Engineer: The target is a NUDIX hydrolase from the Terrabacteria group: MRVANKAIIVRDEHLLVTVNSGDFPTFYLCPGGGQDHGEDAYAGLRRECREEIGCEVLVGELAFVRDYIAADHEFADQDAWAHQREAYFFCDLAPGAEPRMTDAGDLWQTGIAWLPVDGLHDQPLWPRALARWLATAEADRPRYLGNVN

The starting design is a 94-residue minibinder: HRRRFSREDYERIFTLAEMLKEELEEELDSPMTVTITVADDDDDDDDGDPNVTITITNDDTGVEVTLRYEDGRFVFVDDDGNEINFADFVESLR

In silico complex, binder last:
Amino acid sequence: MRVANKAIIVRDEHLLVTVNSGDFPTFYLCPGGGQDHGEDAYAGLRRECREEIGCEVLVGELAFVRDYIAADHEFADQDAWAHQREAYFFCDLAPGAEPRMTDAGDLWQTGIAWLPVDGLHDQPLWPRALARWLATAEADRPRYLGNVN
Amino acid sequence: HRRRFSREDYERIFTLAEMLKEELEEELDSPMTVTITVADDDDDDDDGDPNVTITITNDDTGVEVTLRYEDGRFVFVDDDGNEINFADFVESLR
């Protein structure tokens, strides 16, 4: 099982995302990624944001946790099948920070975008559960989503 | 820890697989099975590209295609092992 941490950054009713492109349809992810050995989630998330959006972030409250499990167990007889636990944190940009691409960006990252929060369900934002969660009234938002996409 | 290979590479790979499953199920009106294999995590030599294989099967026809991560990119591979582009990949699953 891998552990990753993701930043929910909302400014002016827009969600900050990474743009991922190649010989395939474009998709969007929150900034963040895998937690390294010896890091806590805060340190890992700040490191990933420096790499992907070129900014220091102020890590706030935990929003939700989800699991990603994509295995056909009939063919996955080892611990090699995909399993990642993801923690999503609300984050703010440091004052005056402007997100930008860096040379340290991840596989396929070709840009950064601000998506209107009201239209996220029409965007190729992943996991799909994120748009639904953000559209849910705050009092009704679950903290653990299970294995969802 | 010593490798600058980002763990985010796996997440993008998994996201691509799930996005493709969703789009293909809608486009072809057929259930799809996605299998993702991450190679040998016990090897201390994980300095290179991730060894990930994505297989997508049309459950109605049994046709199968494979995505293999090689040299910083995905390569779409047909049943015969030939490299194909994204458009041909979609058609091969029809």
């Amino acid at each position: 099982m891998r552990v990753a941490n993701k930043a929910i950054i909302v400014r002016d009713e827009h969600l900050l995302v990474t743009v991922n492109s190649g010989d395939f349809p474009t998709f969007y992810l929150c900034p963040g990624g895998g937690q390294d050995h010896g890091e806590d989630a805060y340190a890992g998330l700040r490191r990933e944001c420096r790499e992907e959006i070129g900014c220091e972030v102020l890590v706030g409250e935990l929003a939700f946790v989800r699991d990603y499990i994509a295995a056909d167990h009939e063919f996955a007889d080892q611990d090699a099948w995909a399993h990642q636990r993801e923690a999503y944190f609300f984050c703010d940009l440091a004052p005056g920070a402007e997100p930008r691409m860096t040379d340290a960006g991840d596989l396929w990252q070709t840009g950064i975008a601000w998506l209107p929060v009201d239209g996220l369900h029409d965007q190729p934002l992943w996991p799909r559960a994120l748009a639904r969660w953000l559209a849910t009234a705050e009092a009704d938002r679950p903290r653990y989503l299970g294995n969802v996409n | 820890h010593r490798r600058r290979f980002s763990r985010e590479d796996y997440e993008r790979i998994f996201t691509l697989a799930e996005m493709l499953k969703e789009e293909l199920e809608e486009e072809l009106d057929s259930p799809m099975t996605v299998t993702i294999t991450v190679a040998d995590d016990d090897d201390d030599d994980d300095d290179g590209d991730p060894n990930v294989t994505i297989t997508i099967t049309n459950d109605d026809t049994g046709v199968e295609v494979t995505l293999r991560y090689e040299d910083g990119r995905f390569v779409f591979v047909d049943d015969d092992g030939n490299e194909i582009n994204f458009a041909d990949f979609v058609e091969s699953l029809r």

Where does it sit?

Analyst: Its first helix lies across the target's aromatic Phe27, Tyr68, Trp108 and Trp126, with salt bridges to residues such as Lys6 and Arg128. Each effect here reflects how a model rates the interface, so structures and outcomes alike are computed, not measured.

Engineer: Binder Glu18 hydrogen-bonds to target Tyr68 and Asn149 and packs against both and Trp126. Does Glu18Asn strengthen or weaken the complex?

Analyst: It weakens the predicted complex greatly, so the starting design remains the template. Asn18 keeps both hydrogen bonds but packs only against target Trp126, and the pose shifts. Losing the negative charge may be the cause.

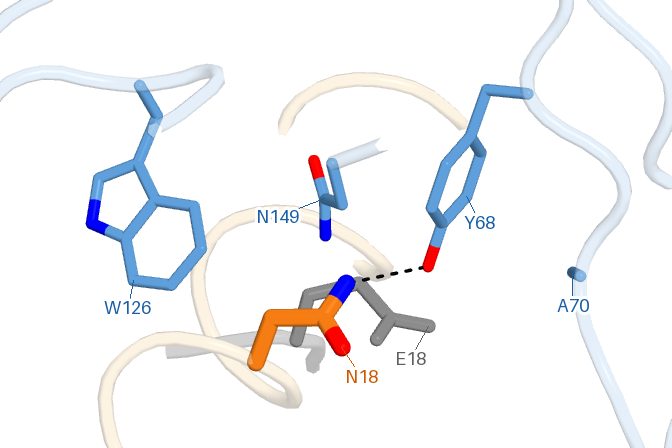
Glu18Asn, with the old side chain gray, the new one orange, and target Tyr68, Ala70, Trp126 and Asn149 blue. Throughout, dashed lines are the polar contacts of just the one model drawn; the text counts only contacts that most of the models share.

Engineer: Binder Ser6, in a loop, has no steady target contact. Would you keep the Ser6Asn variant or drop it?

Analyst: Either way; predicted binding hardly shifts. Asn6 finds no partner either, and the template stays.

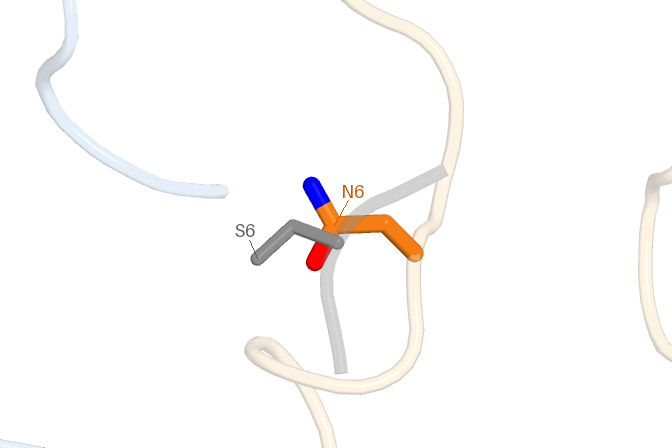
Ser6Asn, with the old binder overlaid on the new pose and no target residue close enough to draw.

Engineer: Binder His1 also lacks a stable partner. How would His1Gln change engagement with the target?

Analyst: Modelled engagement is about the same, probably because Gln1 is equally uninvolved. His1 stays.

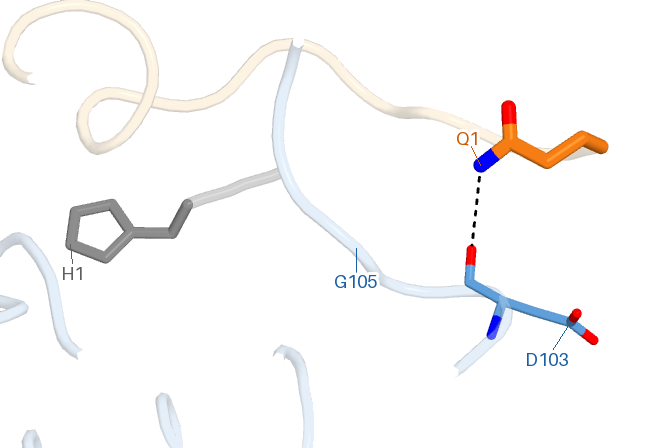
His1Gln near target Asp103 and Gly105, with the old binder overlaid on the new pose.

Engineer: Met19, on the binder's first helix, rests against target Pro25, Phe27 and Trp126. Does Met19His strengthen or weaken the complex?

Analyst: It strengthens the predicted complex and enters the template. His19 keeps that packing and adds hydrogen bonds to target Trp126 and the backbone of Pro25 and Thr26. Its ring probably suits a spot that mixes aromatic surface with polar groups. Binder Ile36 also gains backbone pairing with target Glu74, and binder Val38 meets target Phe75.

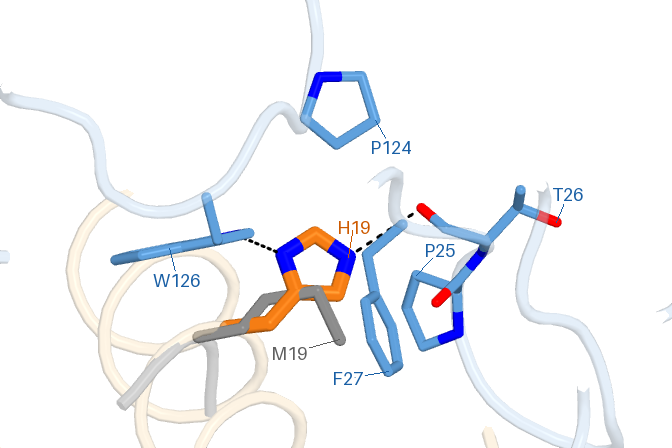
Met19His among target Pro25, Thr26, Phe27 and Trp126.

Engineer: Binder Arg12 forms salt bridges with target Glu52 and Asp106, hydrogen-bonds to Asn20 and the Leu107 backbone, and lies against Leu29 and Trp108. Phe86, on the binder's second helix, touches target Pro25. Keep or drop Arg12Lys with Phe86Trp?

Analyst: Keep it; predicted binding improves, and both join the template. Lys12 retains the hydrogen bonds and packing without the salt bridges, and Trp86 still meets Pro25. Binder Glu11 gains a hydrogen bond to target Gln84, and binder Arg73 a salt bridge to target Asp23. Those may help, but neither swap can be credited alone.

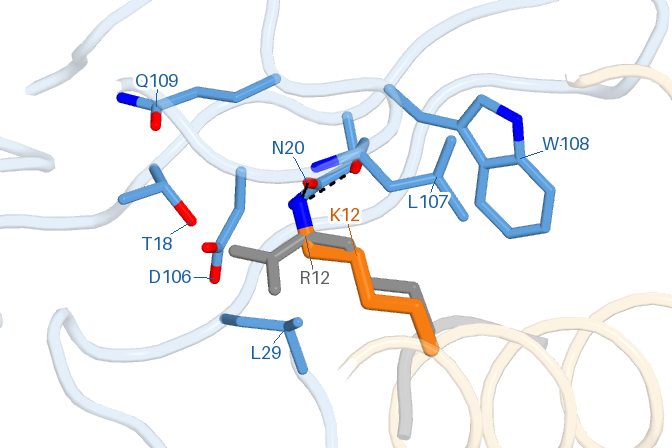
Arg12Lys beside target Asn20, Leu29, Asp106, Leu107 and Trp108.

Engineer: Binder Arg7 lies against the target's like-charged Arg2, Glu18 bonds to target Tyr68 and Asn149, and Glu23 touches target Pro25. How would Arg7His, Glu18Asp and Glu23Gln together change engagement?

Analyst: They strengthen modelled engagement, and all are carried forward. His7 packs against target Trp81, Asp18 keeps the hydrogen bonds, and Gln23 stays on Pro25. Relief of charge repulsion may contribute. Asp18 gives up the same packing that Asn18 does, which suggests that charge matters more than length there.

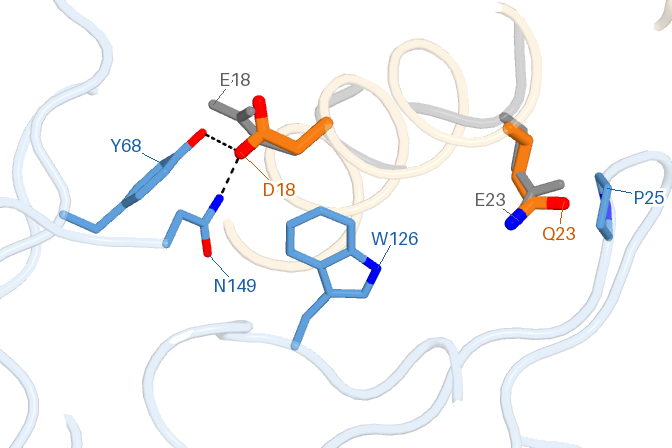
Glu18Asp and Glu23Gln with target Pro25, Tyr68, Trp126 and Asn149.

Engineer: Binder Glu8 touches target Gly34, Glu11 pairs with target Lys6 and Gln84, and Tyr69 grazes target Leu107 and Trp108. Do Glu8Asp, Glu11Ile and Tyr69Val strengthen or weaken the complex?

Analyst: They weaken it in the prediction, so the template stands. Asp8 bonds to the Gly34 backbone, and Val69 loses contact. Ile11 packs against target Tyr68 and Gln84 but cannot make the salt bridge or hydrogen bond, a plausible cost that this variant doesn't isolate.

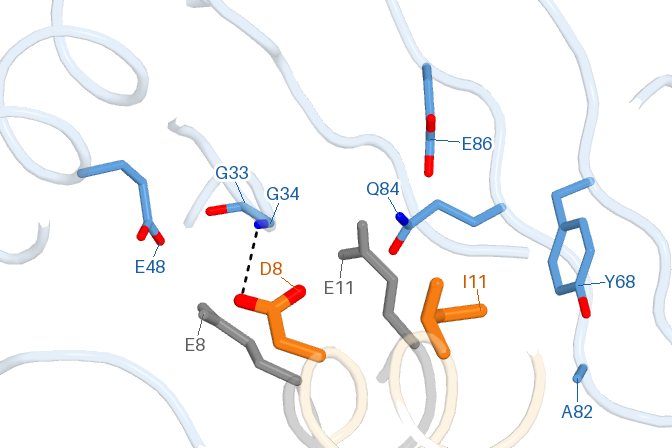
Glu8Asp and Glu11Ile with target Gly33, Gly34, Tyr68 and Gln84.

Engineer: On the binder's first strand, Ile36 contacts target His73 and pairs with the Glu74 backbone, while Thr37 brushes Glu74. Keep or drop Ile36Met with Thr37Val?

Analyst: Drop it; predicted binding suffers. Met36 only skims target Phe75, and Val37 has no lasting contact. The lost backbone bonds may be responsible.

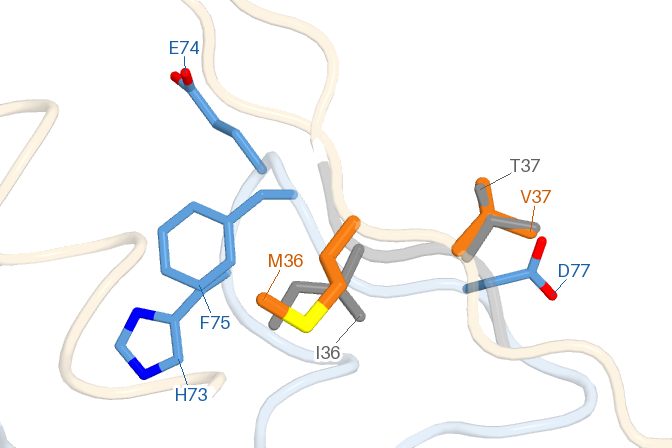
Ile36Met and Thr37Val beside target His73, Glu74 and Phe75.

Engineer: Binder Thr37 has that light contact, and Asp71, in a binder loop, has none. How would Thr37Val with Asp71Arg change engagement?

Analyst: Computed engagement weakens, so neither is adopted. Val37 brushes target Glu74, and Arg71 finds no partner. Binder Glu11 loses its bonds to target Lys6 and Gln84, though the contacts at the swapped positions don't explain why.

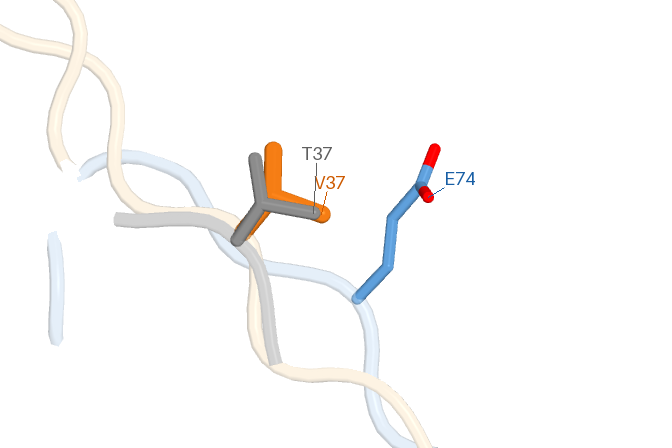
Thr37Val beside target Glu74.

Engineer: Binder Val38 packs against target Phe75 and pairs with the Ala76 backbone, Ile36 holds target His73 and Glu74, and His1 is free. Do His1Leu, Ile36Met and Val38Leu strengthen or weaken the complex?

Analyst: They weaken the modelled complex and are set aside. Leu1 stays free, and Met36 keeps the old contacts this time. Leu38 keeps its backbone pairing but leaves Phe75, and binder His7 leaves target Trp81. Poorer packing is a possible reason.

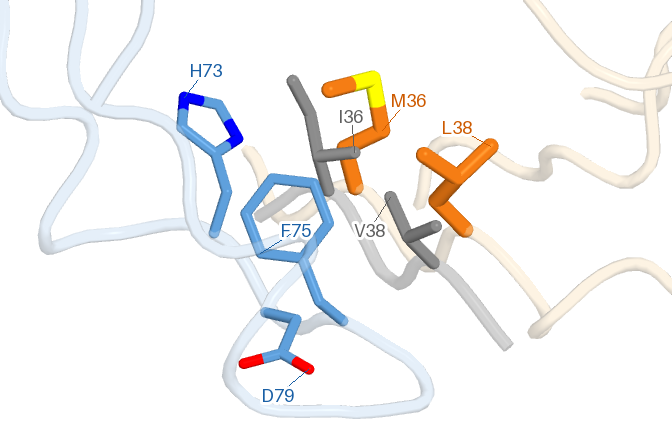
Val38Leu and Ile36Met with target His73, Phe75 and Asp79.

Engineer: Binder Arg73 forms a salt bridge from its loop to target Asp23, and Thr37 grazes target Glu74. Keep or drop Thr37Val with Arg73Lys?

Analyst: Drop it; binding is expected to suffer. Val37 makes no steady contact, and Lys73 only just reaches target Asp23 and Trp108. The shorter lysine may be unable to hold the bridge, though binder His7 and Tyr10 also lose target Trp81.

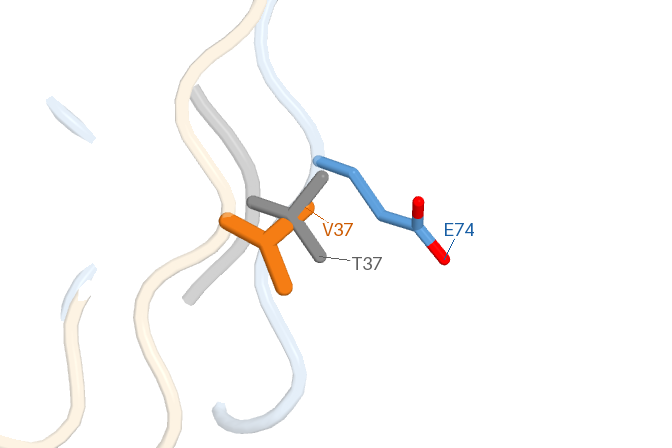
Thr37Val with target Glu74.

Engineer: Binder Thr15 sits against target Phe27 and Trp126, Asp18 bonds to target Tyr68 and Asn149, and Phe76 rests on target Asp23 and Phe24. How would Thr15Trp, Asp18Phe and Phe76Asp change engagement?

Analyst: Predicted engagement weakens sharply, and the template stands. The binder can't be placed reliably, so new contacts are unknown. Crowding at 15, lost hydrogen bonds at 18 and an acid near target Asp23 are all candidate causes.

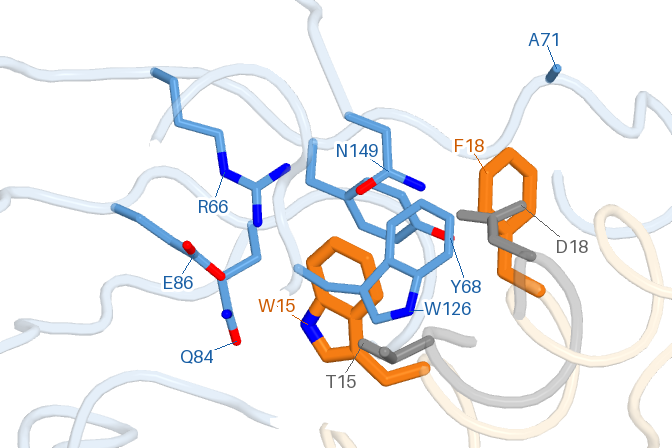
Thr15Trp and Asp18Phe with target Tyr68, Gln84, Trp126 and Asn149.

Engineer: Binder Glu8 touches target Gly34, near the acidic Asp36 and Glu48. Does Glu8Asp alone strengthen or weaken the complex?

Analyst: Neither, by the prediction, so Glu8 stays. Asp8 gains a salt bridge to target Arg2 and a hydrogen bond to the Gly34 backbone, perhaps offset by nearby target Glu48 and Asp106. That points to Glu11Ile or Tyr69Val for the loss when they accompany it.

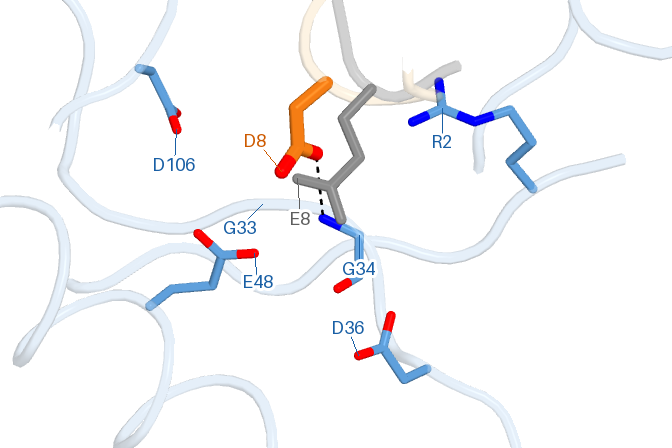
Glu8Asp among target Arg2, Gly34, Asp36, Glu48 and Asp106.

Engineer: Binder Val38 contacts target Phe75 and Ala76. Keep or drop Val38Leu alone?

Analyst: Drop it; predicted binding suffers. Leu38 keeps both contacts, but binder Glu11 loses its bond to target Gln84. Local contacts don't explain the result, though valine's branching near the backbone may suit a strand better.

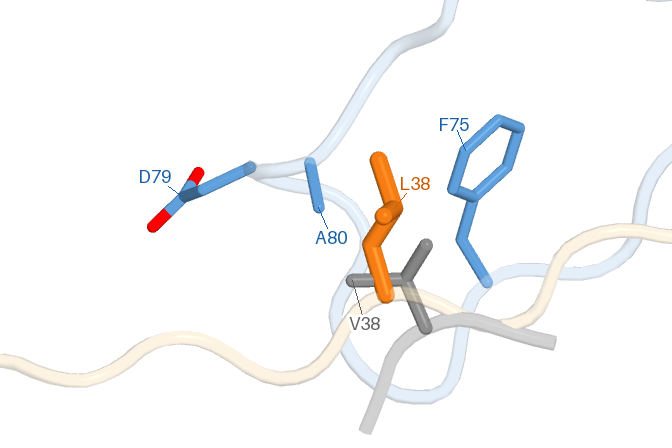
Val38Leu beside target Phe75, Asp79 and Ala80.

Engineer: With binder Glu8 on target Gly34 and Thr37 skimming target Glu74, how would Glu8Asp plus Thr37Val change engagement?

Analyst: Modelled engagement is essentially unchanged, and the template stays. Asp8 bonds to the Gly34 backbone, and Val37 still skims Glu74. Thr37Val thus looks tolerated, which casts suspicion on its earlier companions, Ile36Met, Asp71Arg and Arg73Lys.

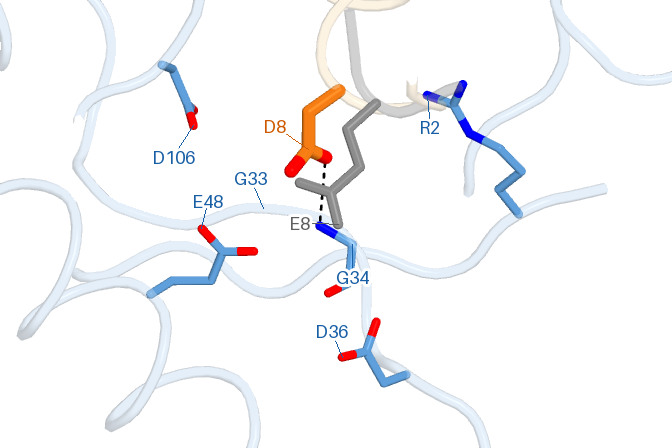
Glu8Asp near target Arg2, Gly34, Glu48 and Asp106.

Engineer: Binder Asp80 is in a loop without a steady target partner. Does Asp80Asn strengthen or weaken the complex?

Analyst: It is predicted to do neither, and Asp80 stays. Asn80 makes no contact either. Binder His7 loses target Trp81 at no evident cost, so that contact may be dispensable.

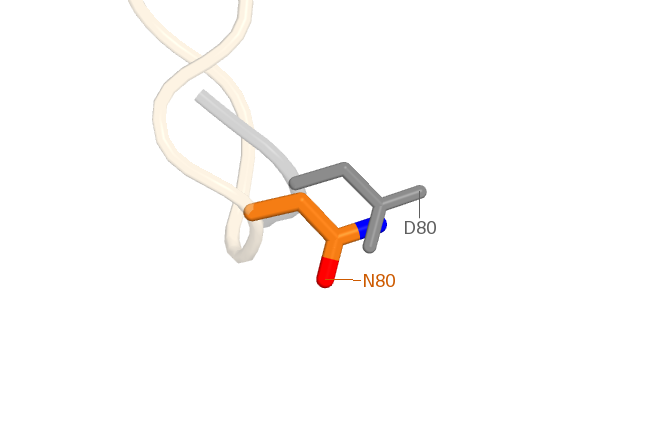
Asp80Asn, with no target residue near enough to draw.

Engineer: On the binder's first helix, Asp9 touches target Leu107, Leu20 grazes target Phe24, and Gln23 meets target Pro25. Keep or drop Asp9Val, Leu20Gly and Gln23Asn?

Analyst: Drop them; predicted binding suffers badly. Val9 and Asn23 keep their partners, Gly20 has none, and binder Glu11 loses its bond to target Gln84. Flexible glycine may destabilize the helix, but the swaps aren't separated.

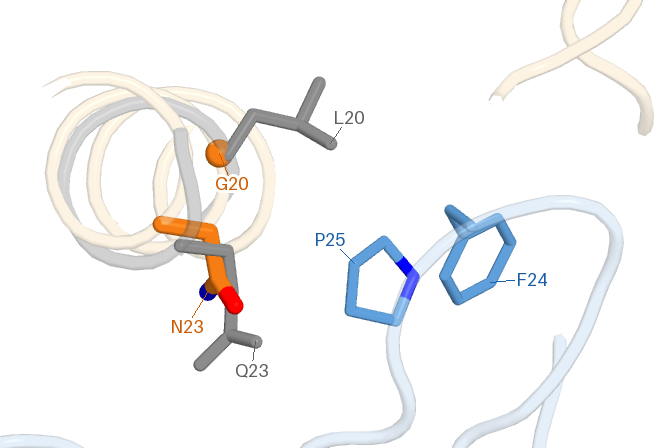
Gln23Asn and Leu20Gly beside target Phe24 and Pro25.

Engineer: Which design is best overall?

Analyst: The template carrying Arg7His, Arg12Lys, Glu18Asp, Met19His, Glu23Gln and Phe86Trp, whose predicted interface is confident and far better than the starting one: HRRRFSHEDYEKIFTLADHLKEQLEEELDSPMTVTITVADDDDDDDDGDPNVTITITNDDTGVEVTLRYEDGRFVFVDDDGNEINWADFVESLR

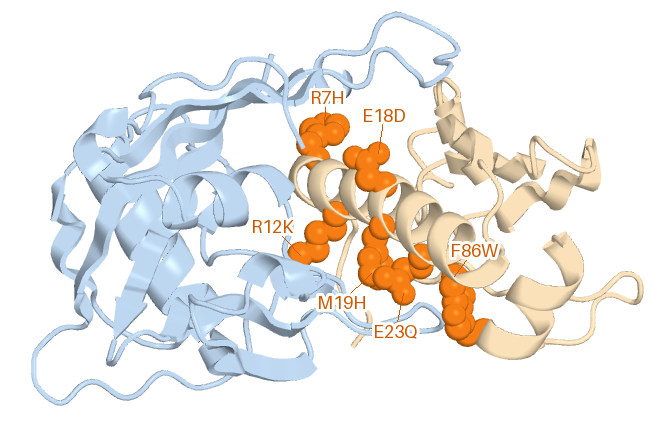
The final complex, with the target pale blue, the binder pale orange and side chains that differ from the start as orange spheres.

Engineer: What does this target want from a binder?

Analyst: The predictions favor a helix that combines packing with hydrogen bonds. The clearest cases are histidine at 19, against target Phe27, Trp126 and the Pro25 and Thr26 backbone, and an acid at 18, facing target Tyr68 and Asn149. With less direct support, they favor binder Glu11 for target Lys6 and Gln84, Lys12 for target Asn20 and Leu107, and a compact residue at 15.

Beyond the helix, they favor binder Ile36 and Val38 pairing with the target backbone at Glu74 and Ala76, and binder Arg73 reaching target Asp23. They disfavor asparagine at 18 and leucine at 38. Judging only from combined swaps, they also argue against bulky aromatics at 15 and 18, methionine at 36 and glycine within the helix.